# Interface mutations in a minibinder against a bacterial Holliday junction resolvase

The starting design was a 77-residue helical minibinder that lay with its second and fourth helices against a helix and a neighbouring strand of a bacterial Holliday junction resolvase.

Target sequence: MKQIFTIQGELPDFNSIIAASKQHWAQYYTFKQQYTNLVWLCARAALKPFQQFPVDFSIHWYCKDKRKDKDNISAGKKFILDGLIAARIIPSDSWRHVGNFEDKFYIDRANPRIVVSMTSQLPTETEETMETQPISET

Starting binder sequence: GLEKAKEMLSQMSEKQIKQFSFGLRTALVNIGIDTSNTVLKTREDIIKFIESLDDEQLKKVAKLIELYYDKIVKKQQ

This is the structural model for those sequences.
Amino acid sequence: MKQIFTIQGELPDFNSIIAASKQHWAQYYTFKQQYTNLVWLCARAALKPFQQFPVDFSIHWYCKDKRKDKDNISAGKKFILDGLIAARIIPSDSWRHVGNFEDKFYIDRANPRIVVSMTSQLPTETEETMETQPISET
Amino acid sequence: GLEKAKEMLSQMSEKQIKQFSFGLRTALVNIGIDTSNTVLKTREDIIKFIESLDDEQLKKVAKLIELYYDKIVKKQQ
């Protein structure tokens, strides 16, 4: 099963998450909920629950410029996973439910956005596709 | 329907409207509704928007309003 959705604009990068985490815990919680709810709403609009696991992710990040490092940008997938779990598209972010990640980065100053493709597949024959390569793309 | 969606919007606080509107535009992109010439900041903006929708679009957007209302507004009451 393959599903796709788009997040218009940008998600918080790692530095923004760290800055928010230095505030009072209630303010940090509100910050996280704002973006989790945004993803939740997109997911409820466009997606249905997966029935086969794990689900592989291909995330295409269309950035407005090159000022942020790619690993900083891709920290935003935290909100993608949390929103999908809250929307019951996937049951959890455990090894059983979440497969591999692929990240691709592009520049689109006029229309920054994040395109999330999700593919459910049969369990792989190899164990190393699990915790040893959670995020990095080249 | 339209009248139920408007009732749910009327029961949201200004803070809840702001939170809903924050994600609404990007959610609409995912269901193929063009918002390029639409202002979606206030309760009145959202009401005018849903009044302009055809029946198929309204069904989808009214469902989003209901889902948000049930998750966030109803739980806080």

All structures and binding outcomes described here were predicted in silico, and none was measured.

On binder helix 2, F20, F22, A27 and I31 followed the target helix from Q34 to A45, while T26 and N30 hydrogen-bonded to the backbone of the target strand. On binder helix 4, L64, L67 and K71 met target A45, R44 and W40, respectively. Each mutant was made from, and compared with, the best design so far, termed the working design.

## N30S

Binder N30 touched target F5, T6 and A46 and hydrogen-bonded to the T6 backbone. With N30S, the complex was predicted to be less stable. Serine kept the hydrogen bond but lost the packing, suggesting that the bond alone was insufficient.

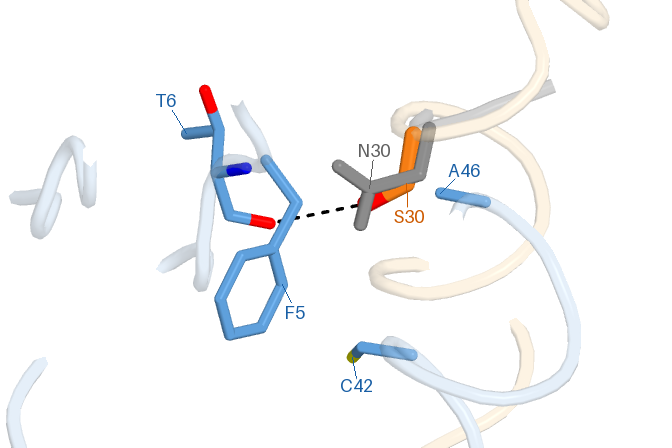
Binder N30S near target F5, T6, C42 and A46, with the old side chain gray, the new one orange and target residues blue. These views use one predicted model apiece and draw its polar contacts as dashes; a bond that most other predictions lack is treated as absent in the text.

## F20M, N30H and L64V

Binder F20 rested on target L41, N30 on the target strand, and L64 on target A45. The triple mutant was predicted to be a far looser binder than the working design. It could not be placed reliably on the target, and no single mutation could be blamed.

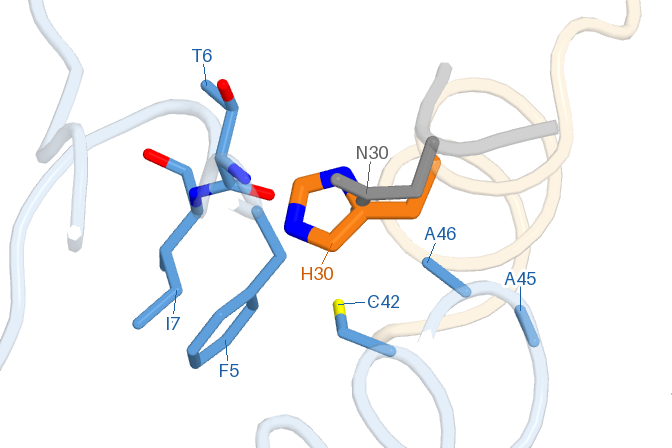
Binder N30H, laid onto the earlier pose, near target F5, T6, C42 and A46.

## L64Q

Binder L64 lay against target A45. Following L64Q, the target was expected to be bound far worse. Glutamine still reached A45, so the cost probably came from setting a polar amide where leucine had fitted against a methyl group.

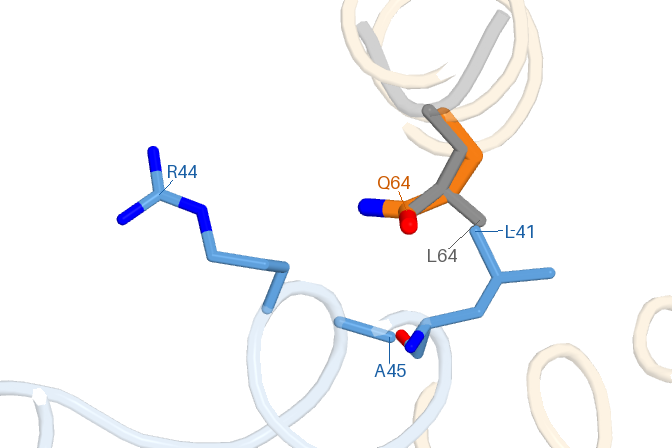
Binder L64Q beside target L41, R44 and A45.

## A27W, L67W and K71M

Binder A27 contacted target L41 and C42, while L67 and K71 met target R44 and W40. With all three mutations, the modelled complex was far less stable. No dependable pose emerged. Tryptophan may have overfilled the space occupied by alanine, although that mutation was not isolated.

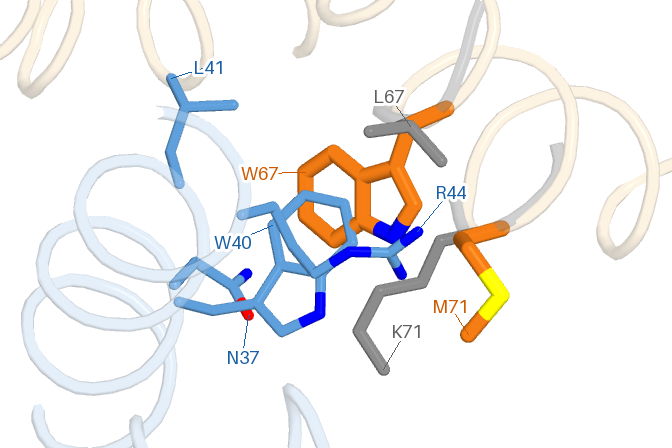
Binder L67W and K71M, superimposed on the earlier pose, near target W40 and R44.

## N30L

The amide of binder N30 bonded to the backbone of target T6, beside F5 and A46. N30L gave a far looser binder in the prediction. Leucine touched target F5, T6 and C42 without the hydrogen bond, and binder A27 lost contact with C42. A nonpolar side chain of similar size probably left the strand's backbone without a polar partner.

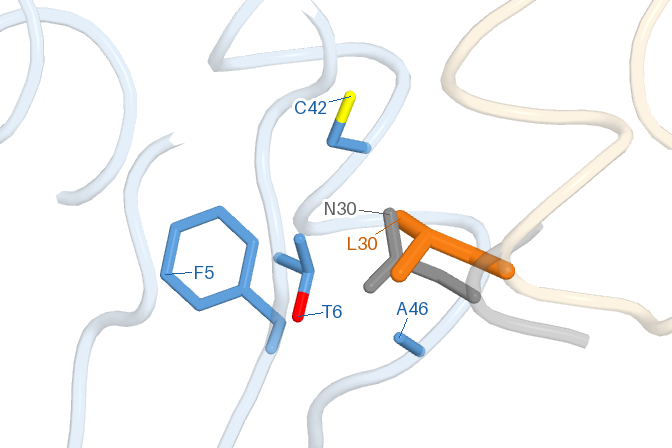
Binder N30L among target F5, T6, C42 and A46.

## A27S

Binder A27 sat against target L41 and C42. Following A27S, the target was predicted to be bound about as well as before, and the mutation was not kept. Serine, apparently small enough to fit, preserved both contacts. Nearby, binder V29 gained target T6, while binder T26 lost target C42 and its bond to Q8.

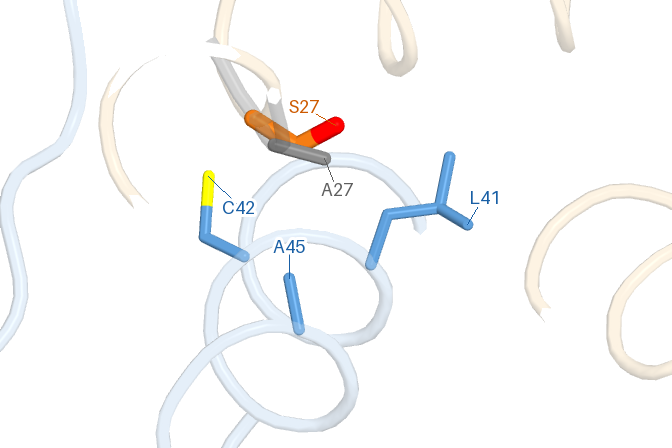
Binder A27S facing target L41, C42 and A45.

## F20I, F22M and K71R

Binder F20 touched target L41, F22 covered target Q34, Y35 and L38, and K71 met target W40. Once these mutations were introduced, the computed complex was less stable. I20 made no lasting contact and M22 lost L38, although R71 kept W40 and hydrogen-bonded to target N37. The loss of aromatic packing may have outweighed the new bond.

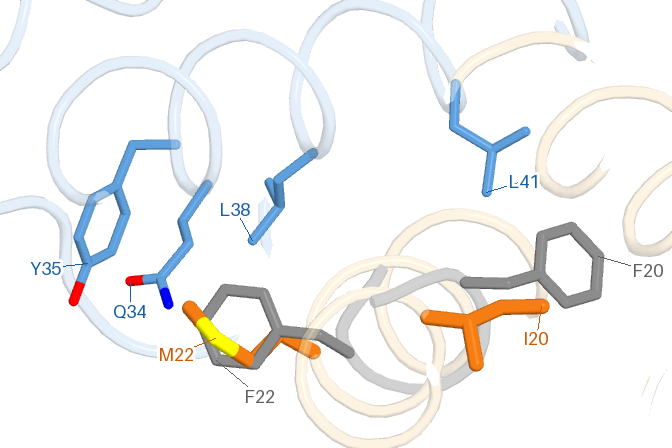
Binder F22M and F20I opposite target Q34, Y35, L38 and L41.

## Y68M

Binder Y68 only grazed target W40. Y68M yielded a predicted tighter binder, which became the working design. Methionine settled against target L41, while binder N30 gained target C42 and binder L67 gained target A45. A flexible, nonpolar chain plausibly fitted this hydrophobic patch better than the rigid ring had.

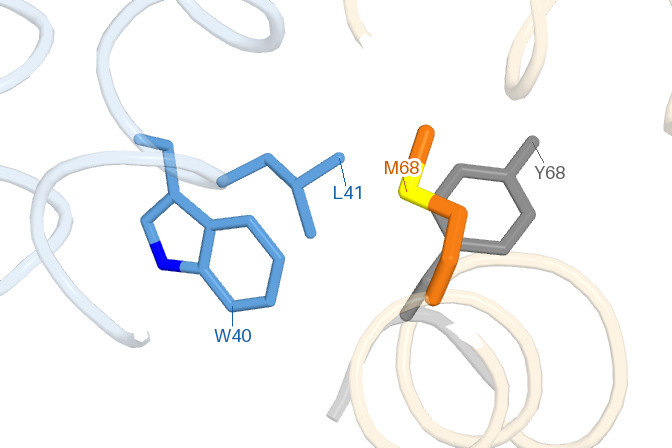
Binder Y68M beside target W40 and L41.

## L64V

Binder L64 now contacted both target L41 and A45. After L64V, the target was expected to be bound far worse. Valine retained only L41. Taken with L64Q, this suggested that the position needed leucine's reach as well as its hydrophobicity.

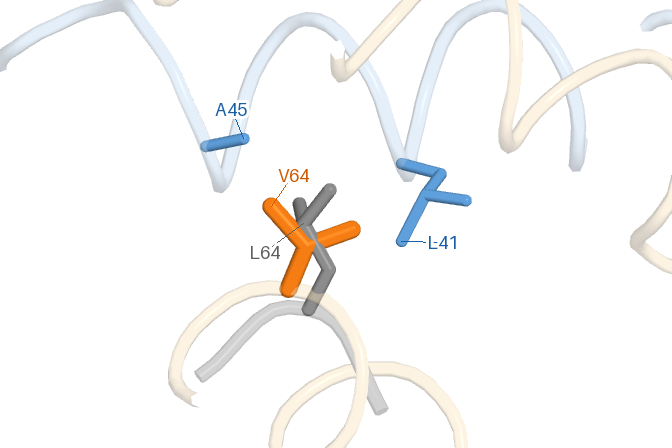
Binder L64V near target L41 and A45.

## G23E

Binder G23 made marginal contact with target L38 and L41. With G23E, the complex was predicted to be far less stable. No trustworthy pose was obtained. In this working design, a charged side chain may have been hard to accommodate beside the two leucines.

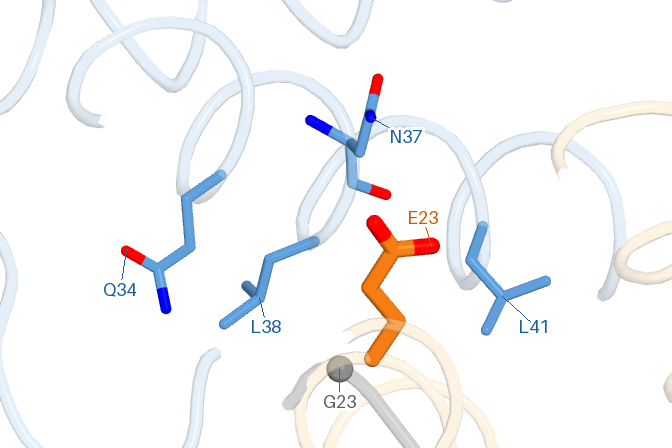
Binder G23E, laid onto the earlier pose, near target Q34, N37, L38 and L41.

## N30H

Binder N30 touched target F5, T6 and C42 and still bonded to the T6 backbone. N30H alone produced a far looser binder in the model, with no reliable placement. The ring was probably too bulky, or wrongly shaped, to reproduce asparagine's combination of bonding and packing.

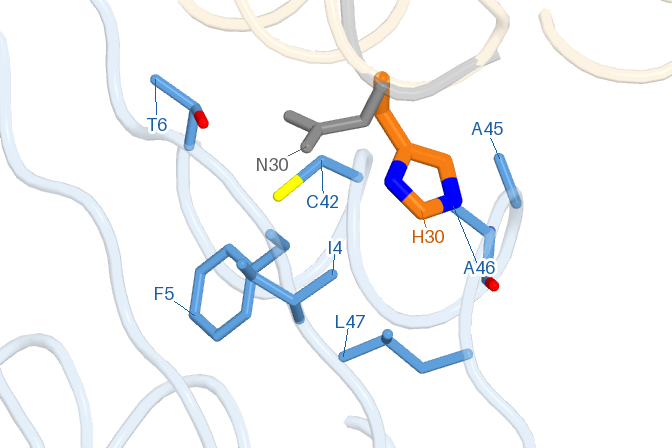
Binder N30H, superimposed on the earlier pose, among target F5, T6, C42 and A46.

## S21A

Binder S21 had no persistent contact with the target. Following S21A, predicted binding was worse. Alanine made no lasting contact either. Elsewhere, binder N30 lost target C42, L67 exchanged target A45 for W40, and T26 gained target I7, but these shifts did not clearly explain the result.

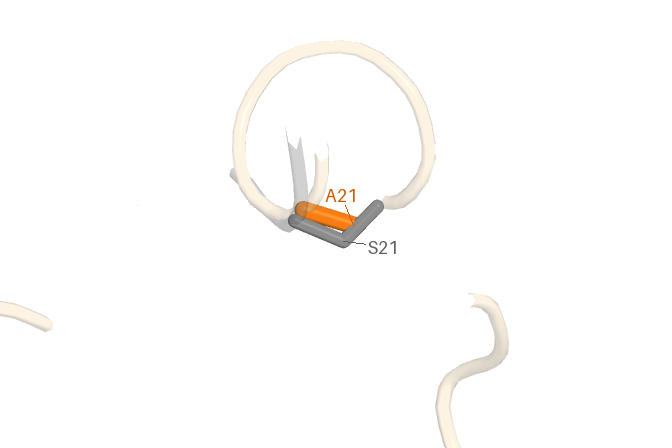
Binder S21A, with no target residue close enough to be drawn.

## I31V

Binder I31 rested on target A45. With I31V, the modelled complex was about as stable as before, and the working design was unchanged. Valine kept the contact, so isoleucine's extra carbon appeared dispensable.

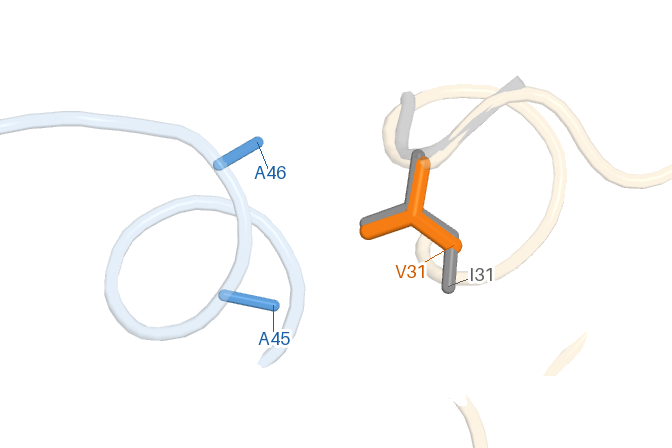
Binder I31V beside target A45 and A46.

## E7S, G23E and I31V

Binder E7, on helix 1, did not engage the target, whereas G23 grazed target L38 and L41 and I31 touched target A45. The combination was predicted to be a far looser binder. Its pose was unresolved. G23E was the likeliest cause, given how it and I31V had each behaved alone.

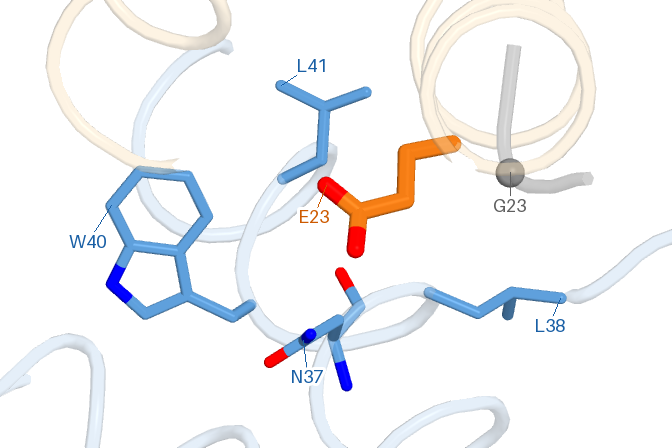
Binder G23E, laid onto the earlier pose, near target N37, L38, W40 and L41.

## T26S, I31V and K63R

Binder T26 bonded to the backbone of target Q8 and touched L38 and C42. Binder I31 met target A45, and K63 had no regular partner. Following these mutations, the target was predicted to be bound better, and all three joined Y68M in the working design.

S26 kept the hydrogen bond and lay against Q8 instead of the target helix, while V31 only brushed A45. R63 hydrogen-bonded to the backbone of target R44, despite bringing two positive charges close together. Binder V29 and N30 gained target T6 and A46, respectively, and some packing against target C42 and L41 was lost. Either the new bond or a better seat along the strand could have helped, but their effects were not separated.

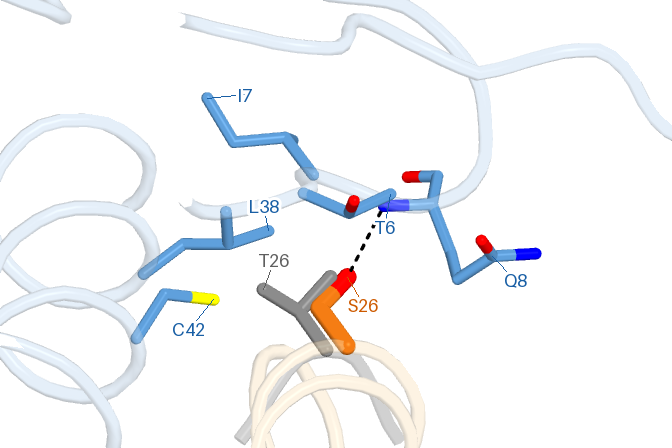
Binder T26S among target T6, Q8, L38 and C42.

## F22W, L24I and M68Q

Binder F22 covered target Q34, Y35 and L38, while L24 grazed target L41 and M68 lay against it. With the three mutations, the computed complex was less stable. Each new residue kept its predecessor's partners, but binder F20 lost L41 and K71 gained target N37. A polar glutamine beside L41, or displacement by the larger tryptophan, may have been responsible.

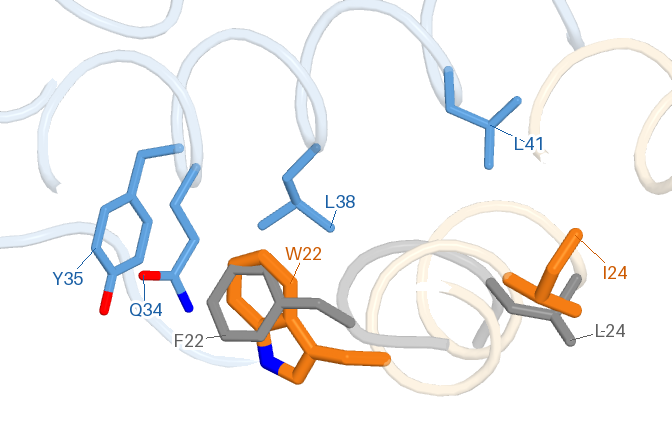
Binder F22W and L24I near target Q34, Y35, L38 and L41.

## I72F

Binder I72, on helix 4, made no sustained target contact. The I72F mutant was a predicted tighter binder and became the working design. Phenylalanine reached target N37, and binder Q19 now also touched N37 and hydrogen-bonded to the backbone of target Q34. The longer, flat side chain seemed to extend the interface along the target helix.

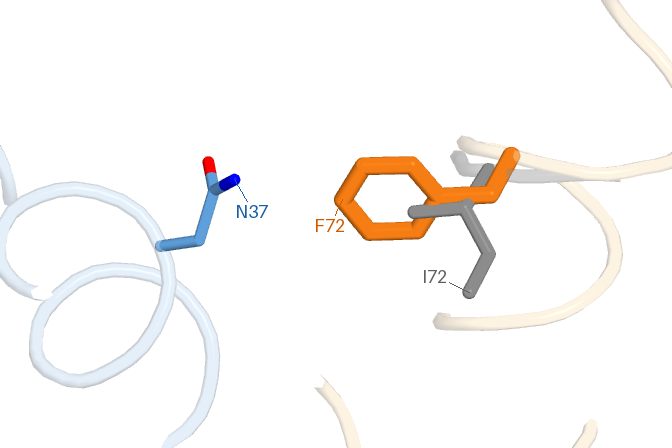
Binder I72F beside target N37.

## E7S, G23E and M68W

Binder E7 still lacked a target partner, G23 lightly touched target L38 and L41, and M68 rested on L41. Following these mutations, the target was expected to be bound about as well as before, and they were not retained. E23 lay against target N37, L38 and L41, while W68 only brushed target W40 and L41. Binder F72 gained W40, and Q19 lost its contacts. Glutamate at position 23 was therefore tolerated in this setting, though whether M68W or the mutations adopted earlier allowed this was unclear.

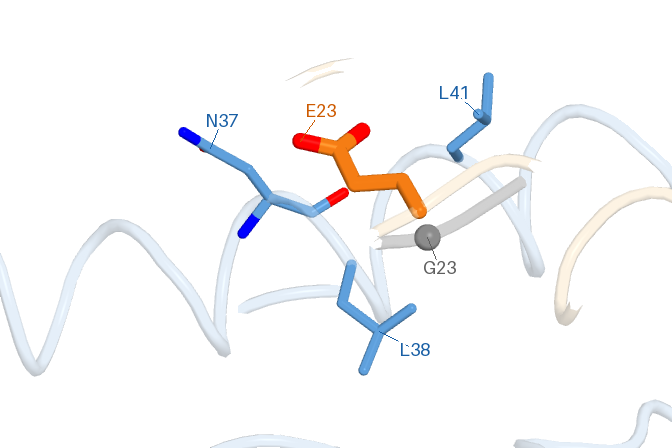
Binder G23E facing target N37, L38 and L41.

## The design with T26S, I31V, K63R, Y68M and I72F

The best design overall carried these five mutations. It had a confidently modelled interface and was predicted to bind far better than the starting design.

Final binder sequence: GLEKAKEMLSQMSEKQIKQFSFGLRSALVNVGIDTSNTVLKTREDIIKFIESLDDEQLKKVARLIELMYDKFVKKQQ

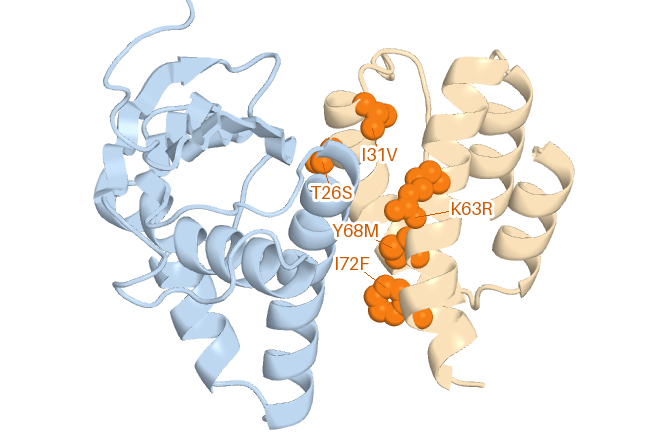
The whole final complex, with the target pale blue, the binder pale orange and side chains that differ from the start as orange spheres.

Along the target strand, the predictions favored compact polar side chains that bond to the backbone: serine or threonine at binder position 26 for target Q8, and asparagine at position 30 for target T6. Serine, leucine and histidine were all poorer at position 30.

Along the target helix, they favored nonpolar side chains of suitable length: leucine at binder position 64 and valine or isoleucine at 31 against target A45, and methionine at 68 against target L41. Phenylalanine at 72 extended the interface to target N37. Phenylalanines at 20 and 22, a small residue at 27 and arginine at 63 also appeared suitable, although that evidence came largely from combined mutations. The predictions argued against glutamine or valine at 64 and against alanine at 21, even though that position lay outside the contact surface. Glycine remained the safer choice at 23, where tolerance of glutamate depended on the rest of the binder.